User: The target is acylphosphatase from Rubellimicrobium rubrum, and the binder is a 92-residue minibinder.
Target sequence: MQGCPVQNDIANLDPSETRARFFISGKVDSQKFPGWIEHYAGRLGLQGRVSAVRPGEVEVIVSGPPDLLDALEIGCSLGPIEVLVDHVRRESLPG
Starting binder sequence: MKKEEKEEKERIRKQREKRFERISGRVIRFLKAPPGRGPSEFYLKPFEVIIEMFQEQEKEFVKEDPELEPFVKEFMEEIYSLLKRILRRRRA

Here is the predicted structure of the unmutated complex.
């Protein structure tokens, strides 16, 4: 899986929006998990994509209002039933 | 089923219980957030999406581990009750 594909797609953010990277670790290797994340990000109206998938870790780059990012982080902590998320870490991104 | 598999399933169940409990607490705090950047500024869509996600998972979790049903239902009922109260206040 390729990493870091989405930098320029999010560059023109509204001033009230923030940009973040989520690092989701655990038993998260399910092929359903990236689509699950992007589906619920879309349901929330967020701009974002899974940016990397590695053994035991999924990275998400996402932008939007901070409270919606909080909602997505809650969703990523749960995941589909075969996924066991151990930890979700958020990293604020510039601009 | 071997003893090792039974212990692994119970460990996974307890881990999911703890996570579900923490996530529900985050949802409750999010629902009660003061005016500003909380849900009152951005419709109720985030709540609806999170609730739908829990509902989808309730069916899957209970199917795979029936012992989770009372736990999941209790949280869903509490969250629905809270959401109904918030919706009534916003309409008034």
């Amino acid at each position: 899986m390729q990493g870091c594909p989405v930098q320029n797609d999010i560059a023109n953010l509204d001033p009230s929006e923030t940009r973040a990277r989520f690092f989701i670790s655990g038993k998260v290797d399910s092929q359903k998990f990236p689509g699950w994340i992007e589906h619920y990000a879309g349901r929330l109206g967020l701009q974002g994509r899974v940016s990397a998938v590695r053994p035991g870790e999924v990275e998400v780059i996402v932008s939007g209002p901070p409270d919606l990012l909080d909602a997505l982080e809650i969703g990523c902590s749960l995941g589909p039933i075969e996924v066991l998320v151990d930890h979700v870490r958020r990293e604020s991104l510039p601009g | 089923m071997k003893k090792e598999e039974k212990e692994e399933k119970e460990r996974i169940r307890k881990q999911r219980e703890k996570r579900f409990e923490r996530i529900s607490g985050r949802v409750i705090r999010f629902l009660k957030a003061p005016p500003g950047r909380g849900p009152s500024e951005f419709y109720l869509k985030p709540f609806e999406v999170i609730i739908e996600m829990f509902q989808e998972q309730e069916k899957e979790f209970v199917k795979e581990d029936p012992e989770l049903e009372p736990f999941v239902k209790e949280f869903m009922e509490e969250i629905y009750s809270l959401l109904k109260r918030i919706l009534r206040r916003r309409r008034a």
Nothing here has been measured in a lab: the structures are computed, and each effect is judged by how a structure prediction model rates the interface. The first design carries F42N/F61L, both on the binder's second helix. The model has no trustworthy placement for the starting binder, so I can't say what either Phe touched. Would the F42N/F61L variant be a stronger or a weaker candidate for binding the target?

Reply: Stronger, it seems, and by a large predicted margin. The binder now has a readable pose, in which Leu61 packs against the target's Ile81 while Asn42 makes no steady contact. Leucine suits a greasy neighbor like Ile81, and a polar Asn may leave less sticky surface than Phe, but the two mutations came together and can't be credited separately. Both carry forward into the parent sequence.

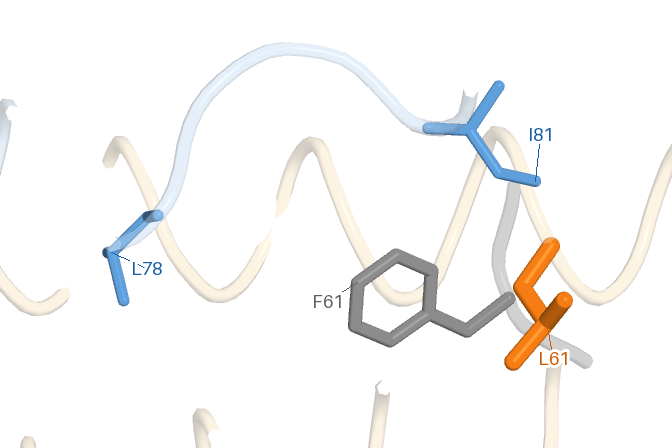
Close-up of F61L near the target's Leu78 and Ile81, with the old side chain in gray, the new one in orange and the target's residues in blue. The close-ups each come from a single predicted structure, whose polar contacts are dashed; the text goes by what most predictions agree on, which may be fewer bonds.

User: Next is E56Q, also on the second helix. Glu56 only brushes the target's Tyr40. Should E56Q be avoided?

Reply: Not necessarily; it's predicted to be neutral. Gln56 makes the same faint contact with Tyr40, and the binder's Glu52 now packs on that tyrosine as well. Removing a charge probably matters little where the side chain does so little. The parent sequence keeps Glu56.

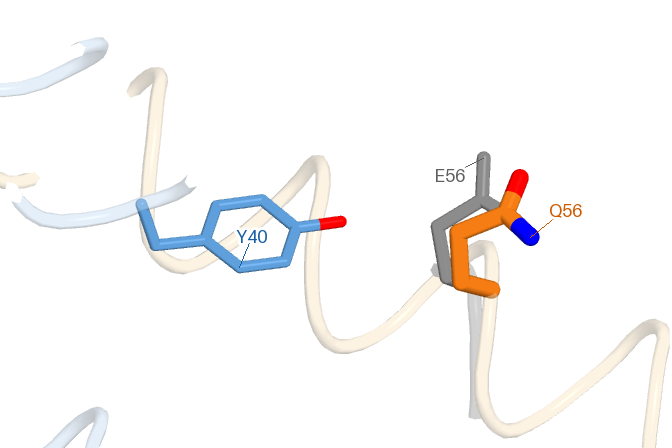
Close-up of E56Q beside the target's Tyr40.

User: The next design has I50V. Ile50 sits on the second helix and packs on the target's Ala71 and Ile74. Summarise the binding consequence of the I50V variant for the target.

Reply: Enhanced binding, by the model's estimate, with a clear gain. Val50 packs on the same two residues, so the contacts themselves don't explain the improvement. Valine is still greasy but slightly smaller, and it may simply fit better against this part of the target's helix. I50V joins the parent sequence.

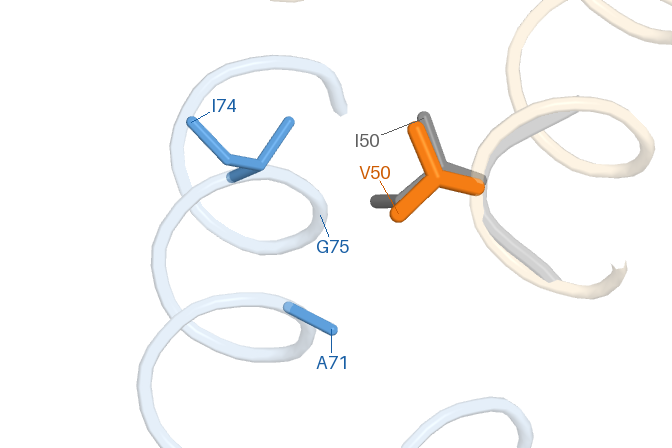
Close-up of I50V, with the target's Ala71, Ile74 and Gly75.

User: Now R19Y/P46V/E64K. Arg19, on the first helix, hydrogen-bonds to the backbone of the target's Leu78, Gly79, Pro80, Ile81 and Val83, and packs on Ile81 and Leu84. On the second helix, Pro46 packs on Leu68 and Glu64 on Ile81. Is this binder a worse binder after R19Y/P46V/E64K than the parent sequence is?

Reply: Yes, it is expected to bind much worse. The model no longer settles on a pose it trusts, so there are no new contacts to read. Tyrosine lacks arginine's positive charge and its capacity for many hydrogen bonds, which may be part of the trouble, but three mutations changed together and the blame can't be divided. All three are dropped.

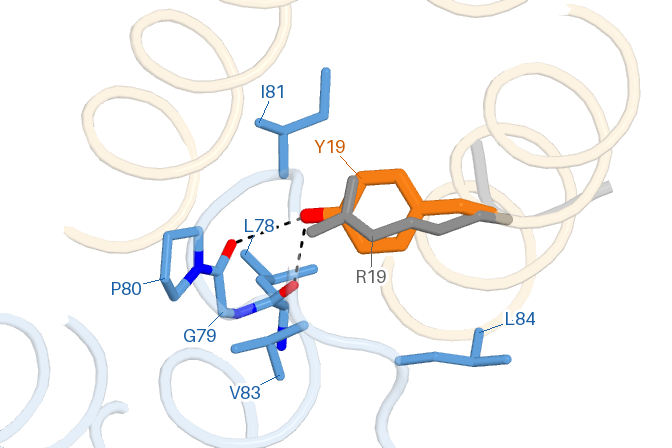
Close-up of R19Y, with the target's Leu78, Gly79, Pro80, Ile81, Val83 and Leu84.

User: Then R19Q/E64A. Arg19 still holds that run of backbone from Leu78 to Val83, and Glu64 still packs on Ile81. If R19Q/E64A were the only difference from the parent sequence, would binding remain the same?

Reply: No, it would decrease sharply, according to the prediction. The whole pose shifts. Gln19 hydrogen-bonds to the backbone of Ser77 and Val85 instead, and Ala64 has no steady contact. The binder's Arg22 loses its salt bridge with the target's Asp86, and Arg26 loses its hold on Ser77, though Phe54 now packs on Leu78. Glutamine is shorter than arginine and uncharged, which may weaken the grip on this loop; E64A could contribute too. The parent sequence is unchanged.

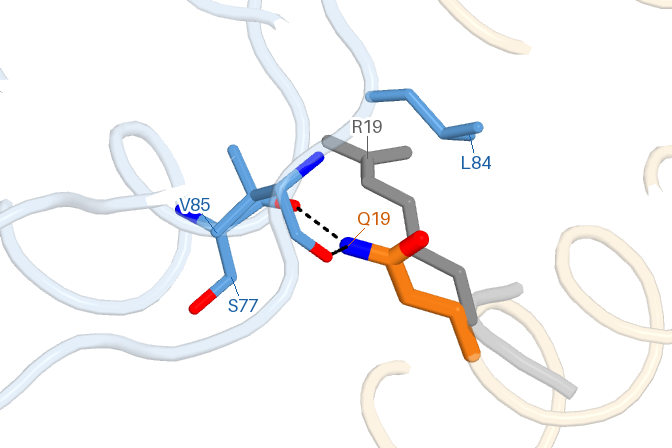
Close-up of R19Q, the old binder laid onto the new pose, with the target's Ser77, Leu84 and Val85.

User: The next design has P46A alone. Pro46 packs on the target's Leu68. Predict the consequence of P46A for target engagement.

Reply: Probably weaker engagement, by a plain margin. Ala46 grazes Leu44, Asp67, Leu68 and Ala71 without packing firmly on any of them. Nearby, Asn42 gains packing on Pro65 and Leu68, and Lys45 on Leu44. Farther off, Arg19 loses its hydrogen bonds to the backbone of Gly79, Pro80 and Ile81, which may outweigh those gains. Pro46 stays for now.

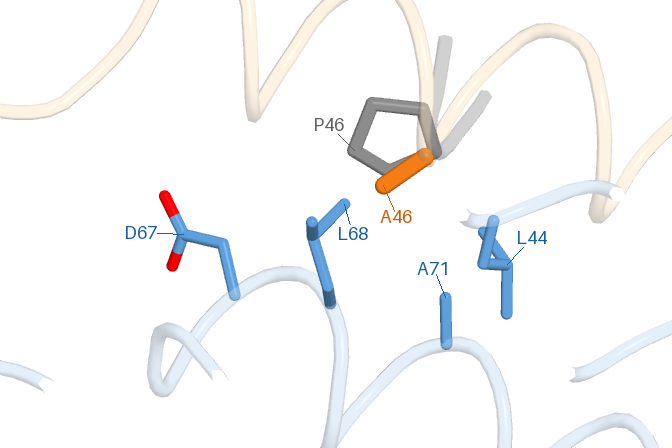
Close-up of P46A, with the target's Leu44, Asp67, Leu68 and Ala71.

User: P46A comes back in I23G/P46A/E60D. Ile23, on the first helix, packs on the target's Leu78. Pro46 packs on Leu68, and Glu60, on the second helix, packs on Ile81 and hydrogen-bonds to its backbone. Would the I23G/P46A/E60D variant be a stronger or a weaker candidate for binding the target?

Reply: Stronger, it seems, and the predicted gain is large. The contacts don't readily explain it: Gly23 barely meets Leu78, Asp60 barely meets Ile81, and Ala46 makes the same light touches as before. Arg22 also loses its salt bridge with Asp86, while Asn42 packs on Pro65 and Leu68, and Phe54 on Leu78. One difference from P46A alone is that Arg19 keeps its hydrogen bonds to Gly79 and Pro80, which may help. Since P46A by itself looks harmful, the gain needs I23G, E60D or both, but nothing separates them. All three mutations enter the parent sequence.

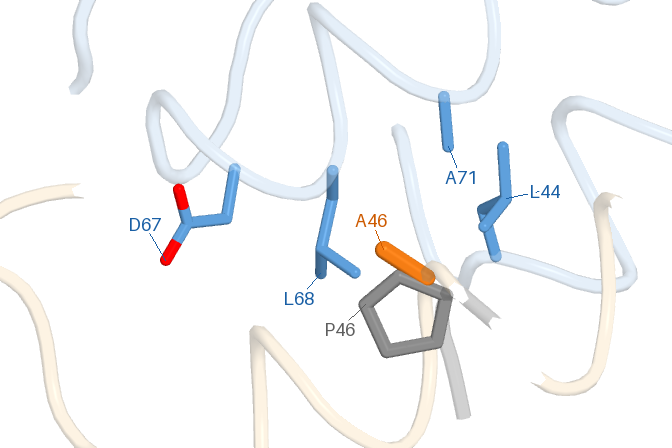
Close-up of P46A in the I23G/P46A/E60D design, with the target's Leu44, Asp67, Leu68 and Ala71.

User: Next, V27T/Q57K. Val27, on the first helix, lightly touches the target's Ile74. Gln57, on the second, packs on Leu78 and hydrogen-bonds to the backbone of Gly79. Should V27T/Q57K be avoided?

Reply: Yes, binding is predicted to drop. Thr27 touches Ile74 as lightly as valine did. Lys57 reaches the backbone of Leu78, Gly79 and Pro80, but Arg19 lets go of those same three and turns to Val85's backbone and a salt bridge with Asp86. Two positive side chains competing for one short loop may be the problem, though V27T isn't ruled out. Neither mutation is kept.

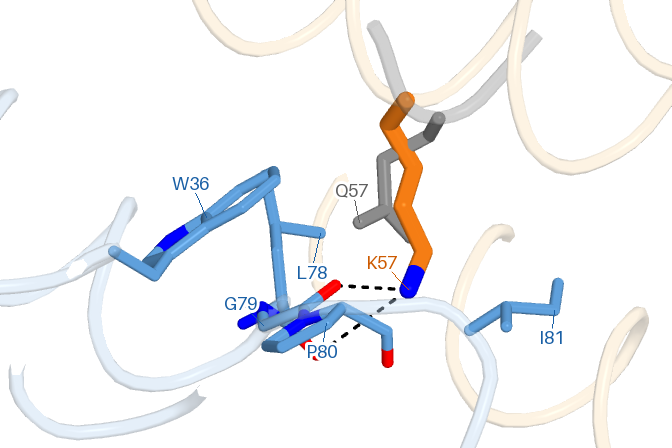
Close-up of Q57K, with the target's Trp36, Leu78, Gly79, Pro80 and Ile81.

User: R19Q now appears alone. In the current parent sequence, Arg19 hydrogen-bonds to the backbone of the target's Leu78, Gly79, Pro80 and Val83, and packs on Ile81 and Leu84. Summarise the binding consequence of the R19Q variant for the target.

Reply: Reduced binding, the model suggests, by a plain margin. Gln19 hydrogen-bonds only to the backbone of Leu78 and Val85, and packs on Leu78, Leu84 and Val85. Arg26 also loses its hydrogen bond to Ser77, and Phe30 its packing on Ala71. A shorter, uncharged side chain probably can't span the loop as arginine does. Arg19 stays.

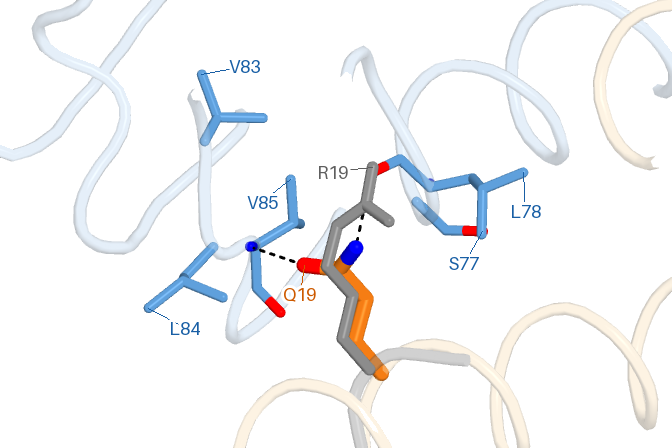
Close-up of R19Q, the old binder laid onto the new pose, with the target's Ser77, Leu78, Val83, Leu84 and Val85.

User: Now the same mutation with a partner, R19Q/Q57K. Arg19 holds the loop as just described, and Gln57 packs on Leu78 and bonds to Gly79's backbone. Is this binder a worse binder after R19Q/Q57K than the parent sequence is?

Reply: No, it is predicted to bind about the same. Gln19 bonds to the backbone of Ser77 and Leu78, while Lys57 keeps its packing on Leu78 and bonds to the backbone of Gly79 and Pro80. Lysine may thus replace part of what Arg19 supplied, with no second positive charge at position 19 to compete with. Arg26 swaps its hold on Ser77 for a salt bridge with the target's Glu73. With no gain, the parent sequence stands.

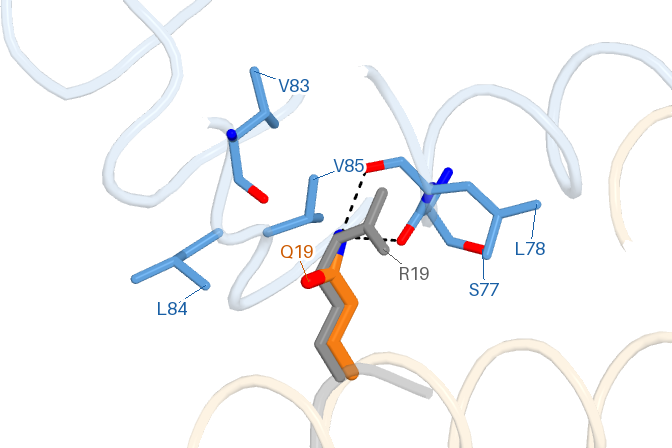
Close-up of R19Q in the R19Q/Q57K design, the old binder laid onto the new pose, with the target's Ser77, Leu78, Val83, Leu84 and Val85.

User: Next is G36T/V49I/Q57K. Gly36, in the loop between the helices, makes a hydrogen bond from its own backbone to the target's Asp67. Val49, on the second helix, packs on Arg43 and Leu44, and Gln57 has its usual place by Leu78 and Gly79. If G36T/V49I/Q57K were the only difference from the parent sequence, would binding remain the same?

Reply: No, it would decrease, and the predicted loss is large. Thr36 has no steady contact, so the link to Asp67 is gone. Ile49 keeps valine's contacts and adds Tyr40, and Lys57 keeps glutamine's. Arg19 again leaves Leu78, Gly79 and Pro80 for Val85 and Asp86. The lost loop contact and the displaced arginine both fit the result, but the design can't separate them. None of the three is adopted.

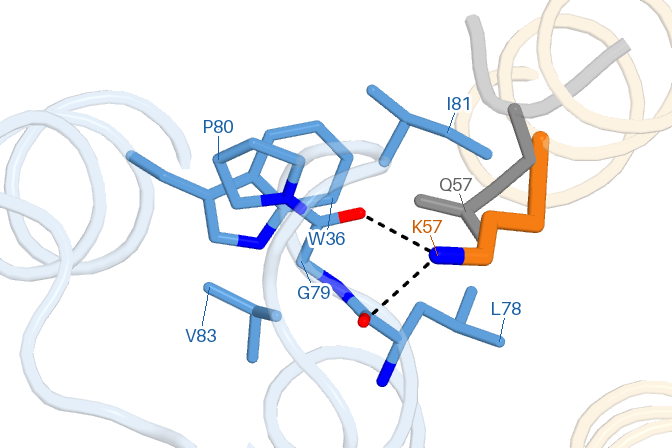
Close-up of Q57K in the G36T/V49I/Q57K design, with the target's Trp36, Leu78, Gly79, Pro80, Ile81 and Val83.

User: Then K45R/E52W/L61Q, all on the second helix. Lys45 packs on the target's Leu68 but lies near Arg43, a like charge. Glu52 forms a salt bridge with Arg43, and Leu61 lightly touches Ile81. Predict the consequence of K45R/E52W/L61Q for target engagement.

Reply: Probably much weaker engagement. Arg45 hydrogen-bonds to Leu44's backbone, Trp52 packs on His39, Tyr40 and Arg43, and Gln61 still just touches Ile81. Arg19 loses its bond to Leu78 and its packing on Leu84. Trading a negative charge for a neutral aromatic beside Arg43 gives up a salt bridge, a likely cost, but the other two mutations may share the blame. The parent sequence holds.

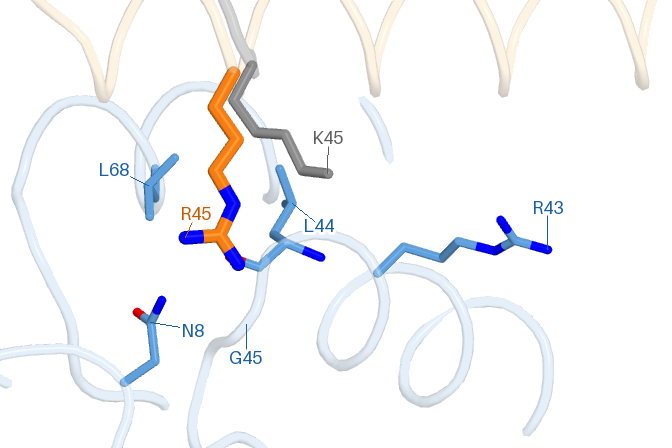
Close-up of K45R, with the target's Asn8, Arg43, Leu44, Gly45 and Leu68.

User: The next design has R19L/A46M/L61Y. Arg19 has its backbone hydrogen bonds along the loop, Ala46 grazes Leu44, Asp67, Leu68 and Ala71, and Leu61 barely meets Ile81. Would the R19L/A46M/L61Y variant be a stronger or a weaker candidate for binding the target?

Reply: Weaker, it seems, and by a wide predicted margin. Leu19 only skims Ser77, Leu78, Leu84 and Val85. Met46 packs on Ala71 and Tyr61 on Ile81, so greasy contact grows there, yet the design still falls. Leucine can't hydrogen-bond through its side chain, so the loop's backbone loses its partner; that is a plausible main cost, though not an isolated one. All three mutations are set aside.

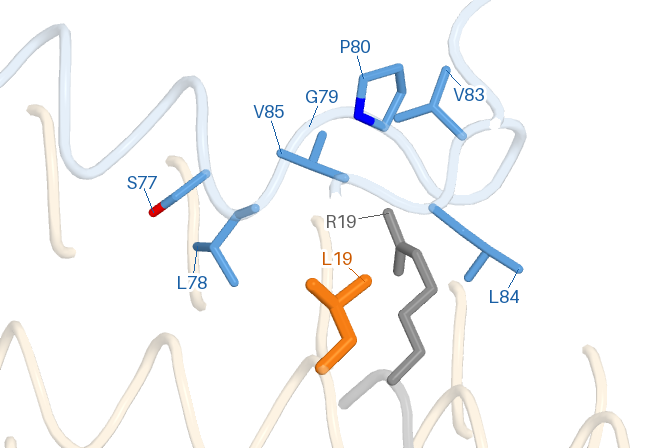
Close-up of R19L, with the target's Ser77, Leu78, Gly79, Pro80, Val83, Leu84 and Val85.

User: Now A33R, in the loop between the helices. Ala33 has no steady contact with the target. Should A33R be avoided?

Reply: Not necessarily; the model calls it neutral. Arg33 forms a salt bridge with the target's Asp70, a sensible pairing of charges. Elsewhere, Gln57 loses its packing on Leu78 and Glu64 its packing on Ile81, which may cancel the benefit. The parent sequence keeps Ala33.

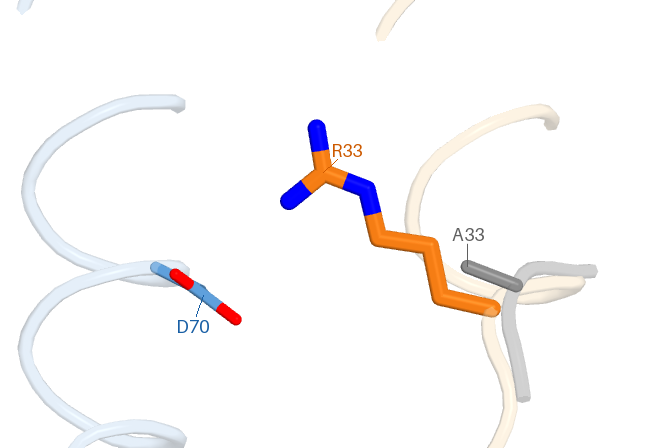
Close-up of A33R beside the target's Asp70.

User: Next, R26K/V49I. Arg26, on the first helix, packs on the target's Ser77 and hydrogen-bonds to its backbone. Val49 packs on Arg43 and Leu44. Summarise the binding consequence of the R26K/V49I variant for the target.

Reply: Unaltered binding, as far as the model can tell. Lys26 keeps the hydrogen bond to Ser77, and Ile49 keeps valine's contacts while adding Tyr40. Both changes are conservative, one preserving positive charge and the other greasiness, which probably explains the tolerance. Neither is carried forward.

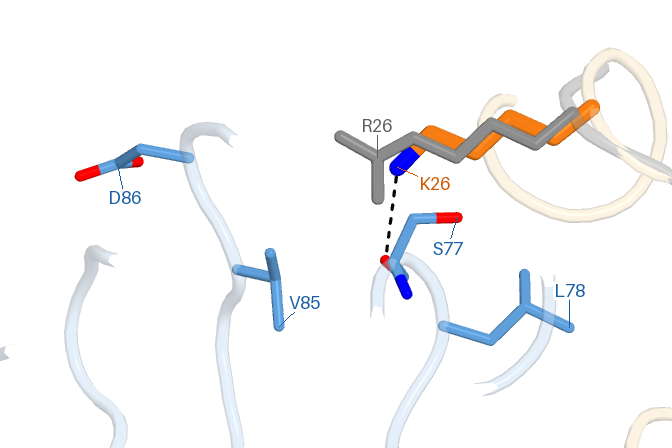
Close-up of R26K, with the target's Ser77, Leu78, Val85 and Asp86.

User: R26K returns in R22T/R26K. Arg22, on the first helix, hydrogen-bonds to the backbone of the target's Val85, and Arg26 holds Ser77. Is this binder a worse binder after R22T/R26K than the parent sequence is?

Reply: Yes, it is predicted to bind worse, by a plain margin. Thr22 makes no steady contact, and Lys26 now only grazes Ile74 and Ser77. Arg19 also loses its packing on Ile81 and Leu84. Threonine is too short and lacks the charge to stand in for arginine, a likely reason for the drop. Both arginines remain.

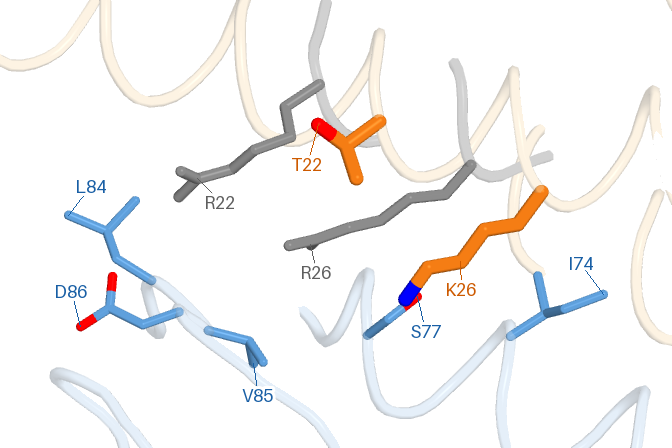
Close-up of R22T/R26K, with the target's Ile74, Ser77, Leu84, Val85 and Asp86.

User: And R22T alone, with Arg22 again starting from its hydrogen bond to Val85's backbone? If R22T were the only difference from the parent sequence, would binding remain the same?

Reply: No, it would decrease, with a large predicted loss. Thr22 again finds no steady contact. Arg19 loses its bond to Gly79, Arg26 its bond to Ser77, and Phe30 its packing on Ala71. Losing a long, charged side chain here seems to loosen its neighbors too. Why the drop is larger than with R26K alongside isn't clear from the contacts. Arg22 stays.

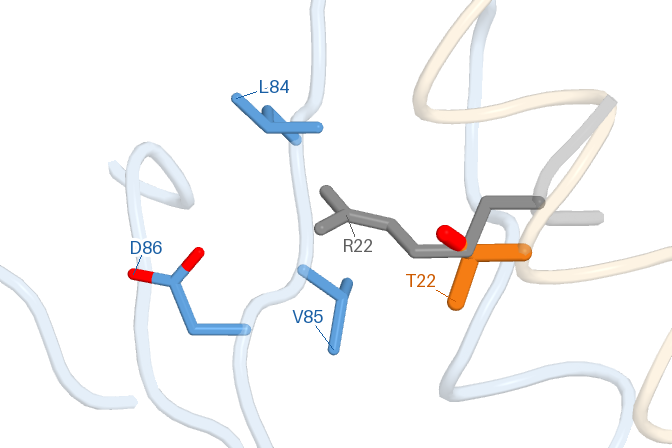
Close-up of R22T, with the target's Leu84, Val85 and Asp86.

User: Which design ends up as the overall best?

Reply: The one carrying F42N, F61L, I50V, I23G, P46A and E60D, predicted to be far better than the starting binder.
Best binder sequence: MKKEEKEEKERIRKQREKRFERGSGRVIRFLKAPPGRGPSENYLKAFEVVIEMFQEQEKDLVKEDPELEPFVKEFMEEIYSLLKRILRRRRA

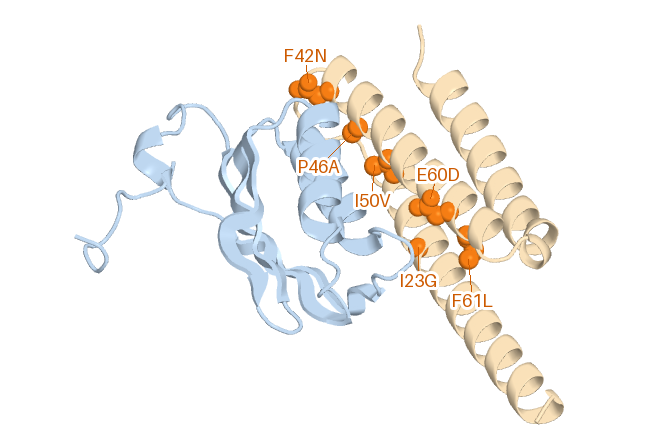
The whole final complex, target in pale blue and binder in pale orange, with the side chains that differ from the start shown as orange spheres.

User: So what does this target want from a binder?

Reply: The predictions favor a positively charged first helix facing the stretch from Ser77 to Val85, where the target offers backbone to hydrogen-bond with. Position 19 wants arginine: glutamine alone costs binding, and the designs with tyrosine or leucine there fall further, though in company. Glutamine looks tolerable only with Lys57 beside it. Position 22 also wants arginine, since threonine fails alone and in a pair. Position 26 appears to need a positive charge, and lysine passes when Arg22 is intact.

The second helix wants modest greasy side chains against the target's helices. Val50 suits Ala71 and Ile74 better than isoleucine does, while position 49 seems to accept valine or isoleucine. Phe30, Met53 and Phe54 also pack here in the best design, but were never varied. Near Arg43, negative charge makes sense: Glu48 and Glu52 both form salt bridges with it, and the one design that replaces Glu52 does badly, with two other mutations present.

Some points stay open. Keeping Gly36 looks prudent, because its backbone reaches Asp67 and the only design without it drops sharply. Alanine at 46 hurts by itself but belongs to the best design, so its value depends on its surroundings. Lysine at 57 is risky while Arg19 is present.

What to avoid, then, is shortening or neutralizing the arginines at 19 and 22, and assuming that a new contact must help: Arg33 gains a salt bridge with no predicted benefit, and Met46 and Tyr61 add packing in a design that gets much worse.